# Varying a nanobody against a Haloferacaceae HTH protein

The target is an HTH domain-containing protein from Haloferacaceae.

Target sequence: MTRNRDEEGKFTELTTSESVLKILENSDDPVMTATEIADKLDVSRDTVGRKLAQLAEVDKVGRKEVGARSVVWWIK

Starting nanobody, numbered sequentially rather than by an antibody scheme: QLQLVESGGGLVQAGGSLRLSCTASGSTDGMGWFRQGPGKEREFVAYIEYSLGSTYYADSVKGRFTISRDNAKNTLYLQMNSLKSEDTAVYYCAAAVVVGVQTYPVWGKGTRVTVSS

Predicted complex (target, then binder):
């Protein structure tokens, strides 16, 4: 199969929600922050945060505010 | 090995409709369609995410094409309406497989669509 760098970038962009789920599934930690996930994927925190919120709406991830400044996420 | 088999291509008159299908032999993390017209690079057409079910379309096909899937049949569809000559291309089914932090595309062999005047 011949790959094209533009095509690979397009697939990575289109699969961000699946990548977020896989990171949570494979994490050694019971919860993660959006920043930790974003660092692993090398995408913006805002993008990851938006995807996490969408995944929570469909009950794929859990969300909890821990104090006034932090949110943690986990696989359901 | 994940395999993708496309069908539904053919000759259709401008303004007409055609439905493409793609059956996957196993699980995917998302599926979509790309196309390659004569003398052109392969370009994105449409994609549907597995987990969220969100759909994405190239601007050139928005409002005319609809992507959908049937999970029971492990089959992806592309409904193409109001076809134009510029839609003439080989249409490739594509699937994404996410491993760790990397995404790997898998491609079908393609199905030819010819739109005649």
């Amino acid at each position: 199969m011949t790959r094209n760098r533009d095509e690979e970038g397009k697939f990575t962009e289109l699969t961000t929600s699946e990548s977020v789920l896989k990171i949570l599934e494979n994490s050694d930690d019971p919860v993660m922050t959006a920043t930790e996930i974003a660092d692993k994927l090398d995408v913006s925190r805002d993008t990851v945060g938006r995807k996490l919120a969408q995944l929570a709406e469909v009950d794929k991830v859990g969300r909890k505010e821990v104090g006034a400044r932090s949110v943690v996420w986990w696989i359901k | 090995q994940l395999q993708l088999v496309e069908s539904g291509g053919g000759l259709v008159q401008a303004g007409g409709s055609l439905r493409l299908s793609c059956t996957a032999s196993g699980s995917t993390d998302g599926m979509g369609w790309f196309r390659q017209g004569p003398g052109k690079e392969r370009e994105f057409v449409a994609y549907i995410e597995y987990s969220l079910g969100s759909t994405y379309y190239a601007d050139s096909v928005k409002g005319r094409f609809t992507i959908s899937r049937d999970n029971a049949k492990n089959t992806l569809y592309l409904q193409m309406n109001s076809l134009k000559s510029e839609d003439t291309a080989v249409y490739y089914c594509a699937a994404a497989v996410v491993v760790g932090v990397q995404t790997y595309p898998v491609w079908g062999k393609g199905t030819r669509v010819t739109v005649s005047s």

All structures and effects described here come from computational prediction, not from measurement.

## Step 1: V98L

Problem: In the binder's CDR3 loop, V98 rests against target T15, S19 and K22, with a backbone hydrogen bond to K22. What does a longer leucine do?

Solution: Predicted affinity falls sharply, and no reliable pose emerges to explain why. The starting design remains the template, the best design so far.

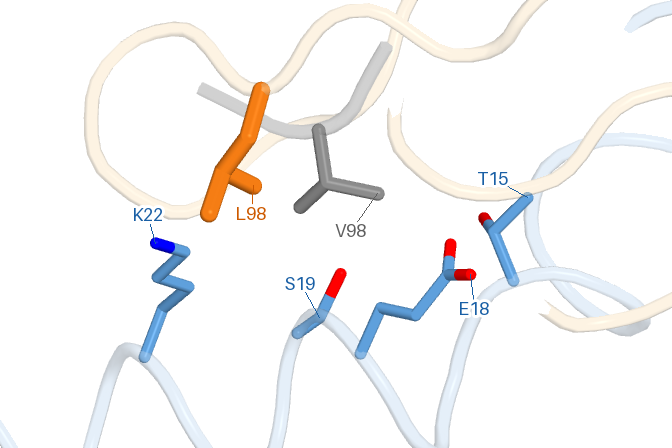
V98L near target T15, E18, S19 and K22, with the old side chain gray, the new one orange and target residues blue. Throughout, dashed lines are the polar contacts of just the one model drawn; the discussion ignores those that don't recur across predictions.

## Step 2: Y47E

Problem: Just before CDR2, binder Y47 lies against target F11 and L14. Can glutamate take over?

Solution: The variant ranks worse and cannot be placed with confidence. A charged group probably suits these hydrophobic neighbors less than an aromatic ring does.

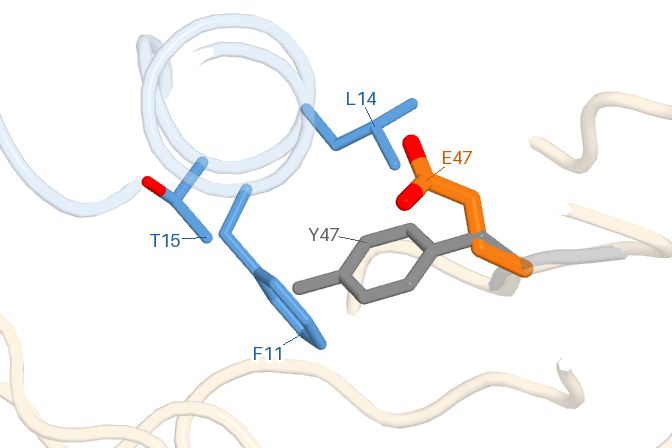
Y47E overlaid on the template's pose, with target F11, L14 and T15.

## Step 3: S51H

Problem: S51, in the binder's CDR2, hydrogen bonds to target E18. How does histidine compare?

Solution: It gives a poorer predicted binder. The pose is uncertain, but a rigid ring may be awkward against this target helix.

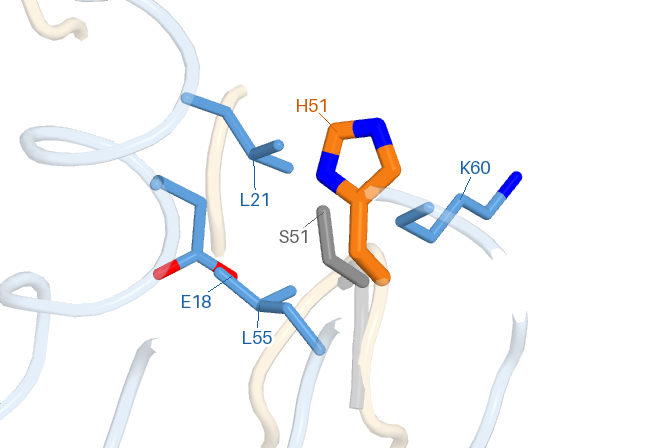
S51H with target E18, L21, L55 and K60.

## Step 4: D29K

Problem: In CDR1, binder D29 forms a salt bridge with target K22 but sits close to the like-charged E18. What happens when its charge is reversed?

Solution: The mutation is computed to be unfavorable, with no dependable pose. Repulsion from target K22 might outweigh any attraction to E18.

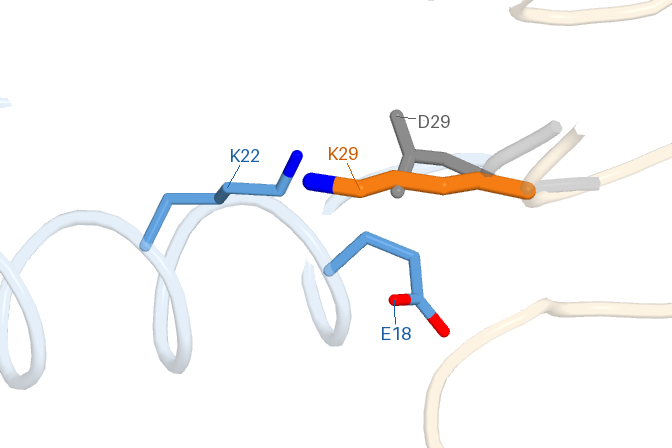
D29K overlaid on the template's pose, beside target E18 and K22.

## Step 5: Y47W, Y50F and V101Y

Problem: Binder Y47 contacts target F11 and L14, Y50 grazes target E18, and V101 in CDR3 meets target I23 and L41. How do three aromatic replacements fare together?

Solution: Predicted affinity rises, and this becomes the template. W47 keeps both partners, reaches target T15 and hydrogen bonds to the L14 backbone. F50 still only brushes E18, while Y101 meets target I23 and K40. Tryptophan's broader ring may contribute, but this step cannot separate the three mutations.

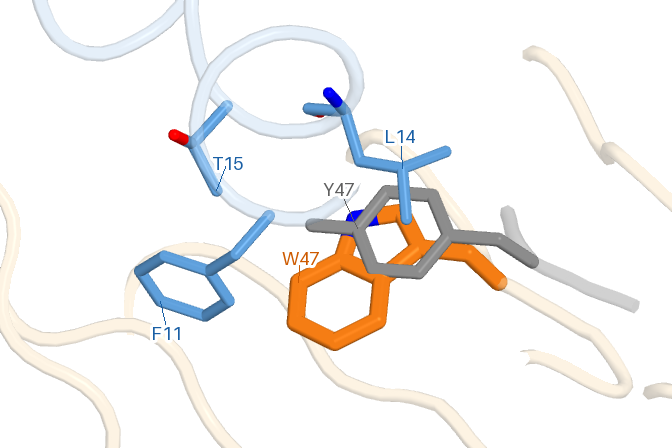
Y47W with target F11, L14 and T15.

## Step 6: S51P

Problem: Binder S51 now hydrogen bonds to target S17 and E18, including a backbone bond to E18. Is proline an option?

Solution: It ranks far worse, leaving the pose unresolved. Proline lacks a backbone NH and restricts the chain, so it may distort CDR2.

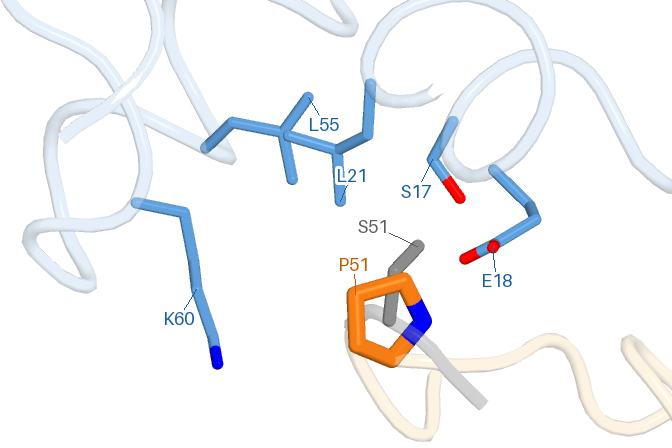
S51P with target S17, E18 and L21.

## Step 7: A96I

Problem: At the base of CDR3, binder A96 touches target F11. Does isoleucine's extra hydrophobic surface suit this spot?

Solution: The change is predicted to be very harmful. No convincing complex forms in the model, perhaps because there is room for little beyond a methyl group.

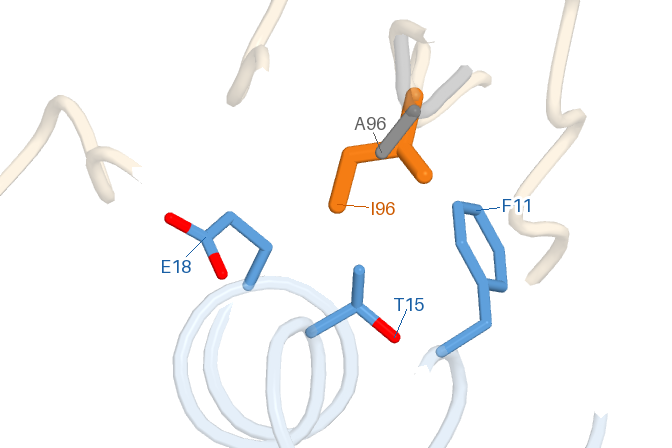
A96I overlaid on the template's pose, with target F11, T15 and E18.

## Step 8: A96Y

Problem: Aromatic rings often pair well. Could tyrosine replace binder A96 against target F11?

Solution: Predicted affinity falls steeply, and the placement is again uncertain. Crowding probably outweighs anything that ring stacking could offer.

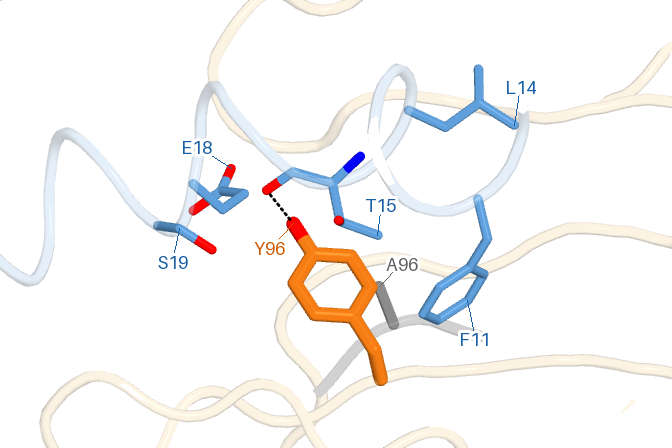
A96Y with target F11, L14, T15 and E18.

## Step 9: D29E

Problem: In this template, binder D29 leans on target E18. What does a longer acid do?

Solution: The swap is predicted to be harmless, ranking about level with the template, which stays. E29 keeps both the charge and the contact, which likely explains the tie.

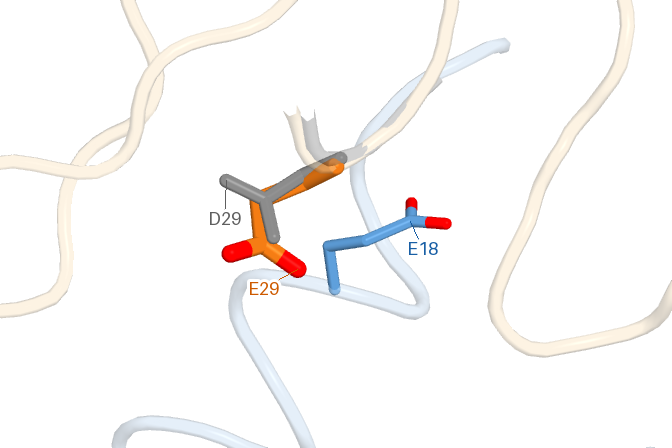
D29E beside target E18.

## Step 10: A96L

Problem: Leucine branches farther from the backbone than isoleucine. Can it fit where binder A96 meets target F11?

Solution: This is a much poorer predicted binder, without a trustworthy pose. Three differently shaped replacements now suggest that size is the obstacle.

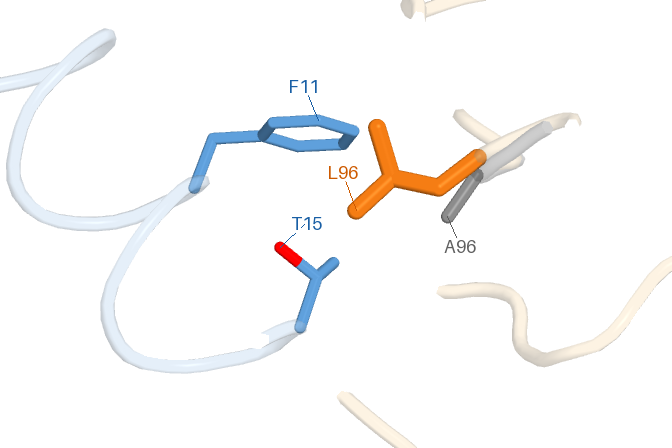
A96L overlaid on the template's pose, with target F11 and T15.

## Step 11: D29K

Problem: Binder D29 lies against target E18. How does lysine fare on the current template?

Solution: It again ranks worse. K29 still touches E18, but binder W47 loses target T15, and binder E49 and S51 each lose a contact with target S17. The cost may be indirect, since the local contact does not explain it.

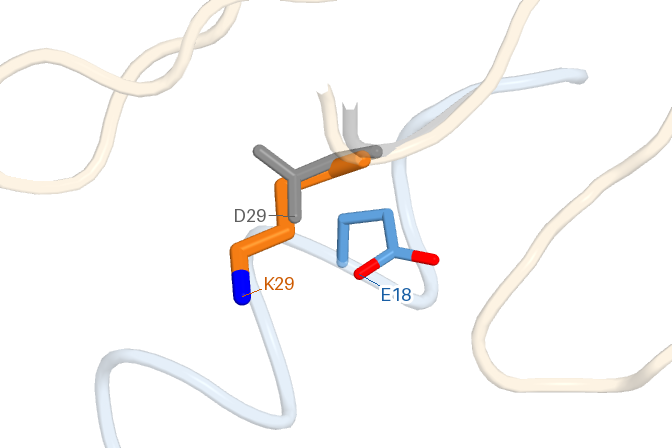
D29K beside target E18.

## Step 12: E49L

Problem: In CDR2, binder E49 hydrogen bonds to target S17 and forms a salt bridge with target K51. Can leucine stand in?

Solution: The mutation is computed to be strongly unfavorable and yields no reliable pose. Leucine can make neither polar interaction, a likely reason for the loss.

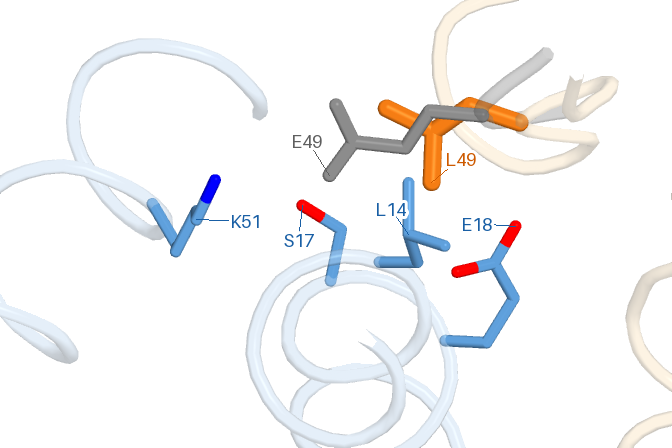
E49L with target L14, S17, E18 and K51.

## Step 13: D29T, G100N and Y101F

Problem: Binder D29 touches target E18, G100 skims target K22 and N26, and Y101 rests on target I23 and K40. What comes of changing all three?

Solution: The combination ranks far worse, and its pose is uncertain. Losing glycine's flexibility might strain CDR3, but no single mutation can be blamed.

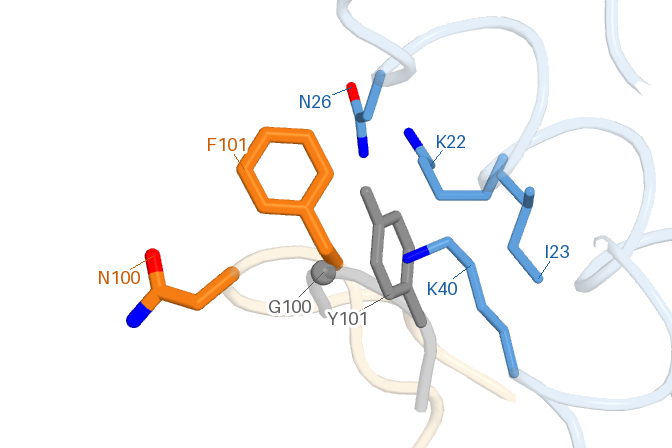
Y101F and G100N overlaid on the template's pose, with target K22, I23, N26 and K40.

## Step 14: S51I

Problem: Binder S51 hydrogen bonds to target S17 and E18. What if nonpolar isoleucine replaces it?

Solution: Predicted affinity is about unchanged, and the template keeps serine. I51 gives up the hydrogen bonds and sits against target E18 and L21, so new packing may offset the loss.

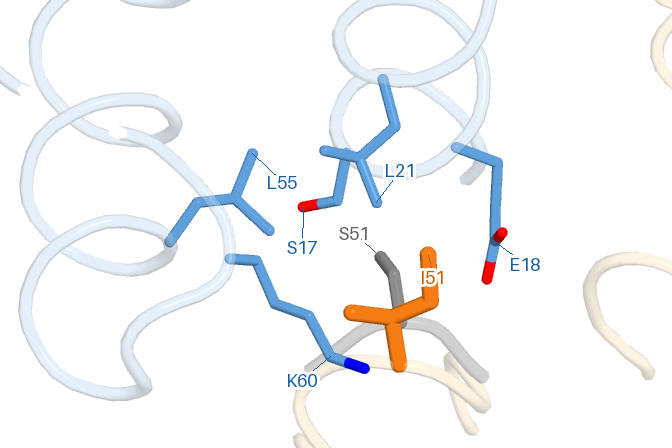
S51I with target S17, E18 and L21.

## Step 15: Y101V

Problem: Binder Y101 contacts target I23 and K40. How does a return to valine compare?

Solution: It ranks better and becomes the template, retaining Y47W and Y50F. V101 keeps both partners. Elsewhere, binder F34 and A94 regain target F11 and binder V98 regains target S19, though some other contacts lapse. The smaller side chain may let the interface settle more comfortably.

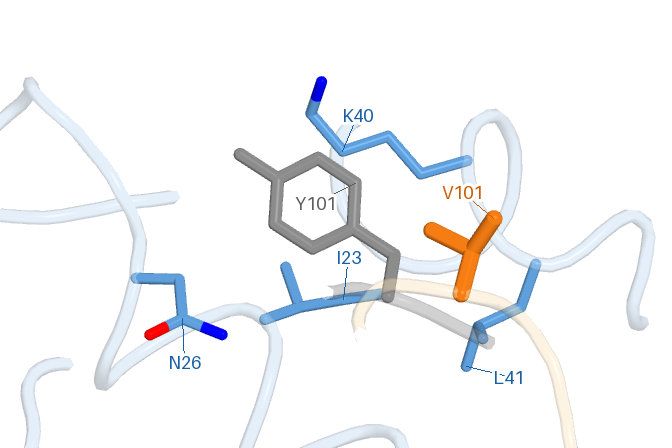
Y101V with target I23, N26, K40 and L41.

## Step 16: S51Y

Problem: Binder S51 retains its bonds to target S17 and E18. Can tyrosine, which also carries a hydroxyl, serve here?

Solution: The result is a far poorer predicted binder. Y51 touches target L21 but loses the hydrogen bonds and, unlike isoleucine, the packing against E18. As with histidine, a ring seems to fit badly.

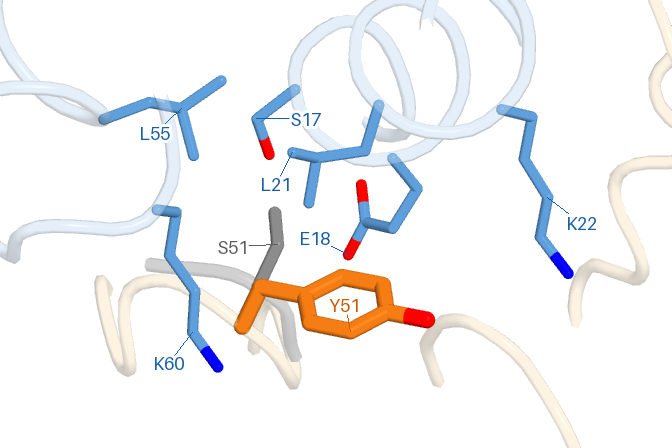
S51Y with target S17, E18, L21 and K22.

## Step 17: V98L

Problem: Binder V98 now sits against target S19 and K22. What does leucine do in this setting?

Solution: It is predicted to be helpful and joins the template. L98 contacts target E18 and K22, while binder W47 regains target T15 and binder D29 loses its salt bridge to K22. Only Y47W and Y50F distinguish this background from that of step 1, so one or both may seat the binder in a way that accommodates leucine.

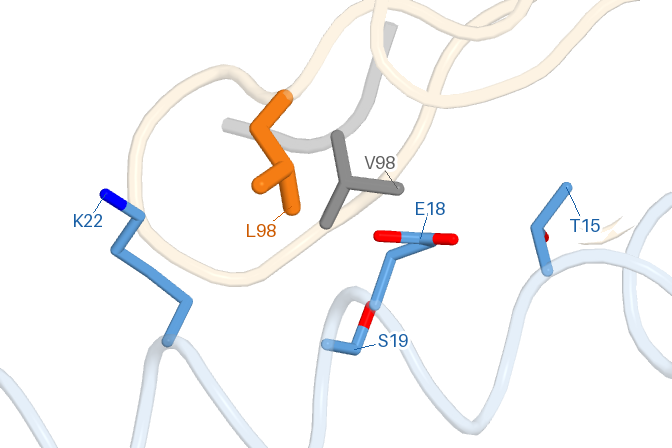
V98L with target T15, E18, S19 and K22.

## Step 18: E49R

Problem: Binder E49 pairs with target S17 and K51. How does arginine, polar but positive, behave?

Solution: Predicted affinity falls a long way. R49 lies near the like-charged K51, the pose shifts, and binder L98 loses target K22. Together with E49L, this suggests that the acid's interactions matter.

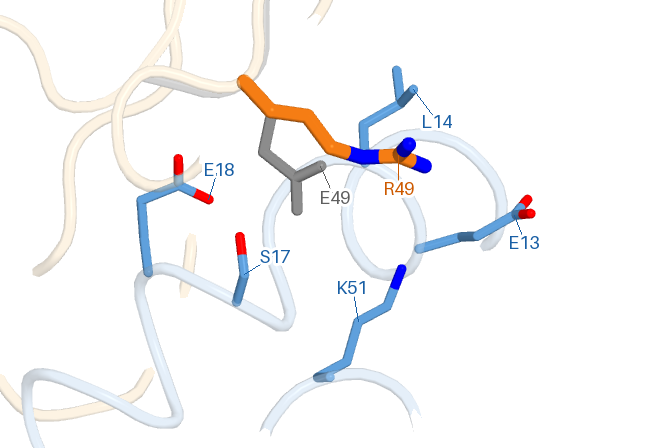
E49R with target E13, S17, E18 and K51.

## Step 19: L52H, T103V and Y104V

Problem: In the binder's CDR2, L52 contacts target S17, Q54 and L55. In CDR3, T103 touches target F11 and hydrogen bonds to target T15, while Y104 just brushes F11. What do these three mutations do together?

Solution: They are computed to be strongly unfavorable, so the template stands. H52 gains hydrogen bonds to S17 and Q54, V103 keeps its packing but loses the T15 bond, and V104 makes no lasting contact. The missing threonine hydroxyl could matter, but its effect is not isolated.

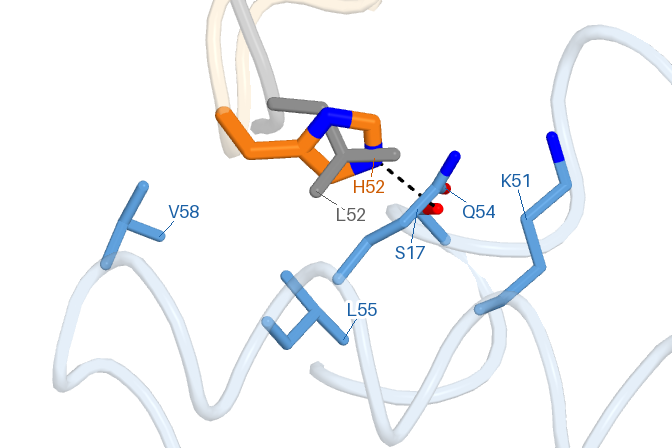
L52H with target S17, Q54, L55 and V58.

## The resulting design

The best design comes from step 17. It carries Y47W, Y50F and V98L and ranks far better than the start, with a moderately confident predicted interface.

Final sequence: QLQLVESGGGLVQAGGSLRLSCTASGSTDGMGWFRQGPGKEREFVAWIEFSLGSTYYADSVKGRFTISRDNAKNTLYLQMNSLKSEDTAVYYCAAAVLVGVQTYPVWGKGTRVTVSS

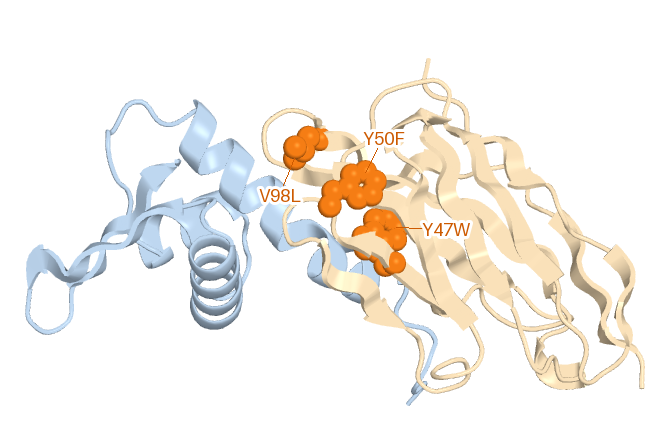
The final complex, with the target pale blue, the binder pale orange and the side chains changed by Y47W, Y50F and V98L as orange spheres.

## What this target wants from a binder

The predictions favor hydrophobic cover for target F11 and L14, supplied by binder F44, W47, Y56, A96 and P105. Position 47 does well with an aromatic ring, although W47 and F50 are only tested together. Position 96 favors small alanine over every larger residue tried.

Farther along, around target K22 and I23, the models prefer valine to tyrosine at binder position 101. They favor leucine at 98 with W47 and F50 present, but strongly disfavor it in the starting design.

Among polar contacts, the predictions favor binder E49 facing target S17 and K51. The best design also keeps binder R42 paired with target E7 and binder T103 bonded to target T15, though neither is tested alone. Binder position 51 accepts serine or isoleucine, and position 29 accepts either acid.

The binder changes predicted to be harmful, and so best avoided, include bulk at 96, glutamate at 47, leucine or arginine at 49, proline, histidine or tyrosine at 51, and lysine at 29.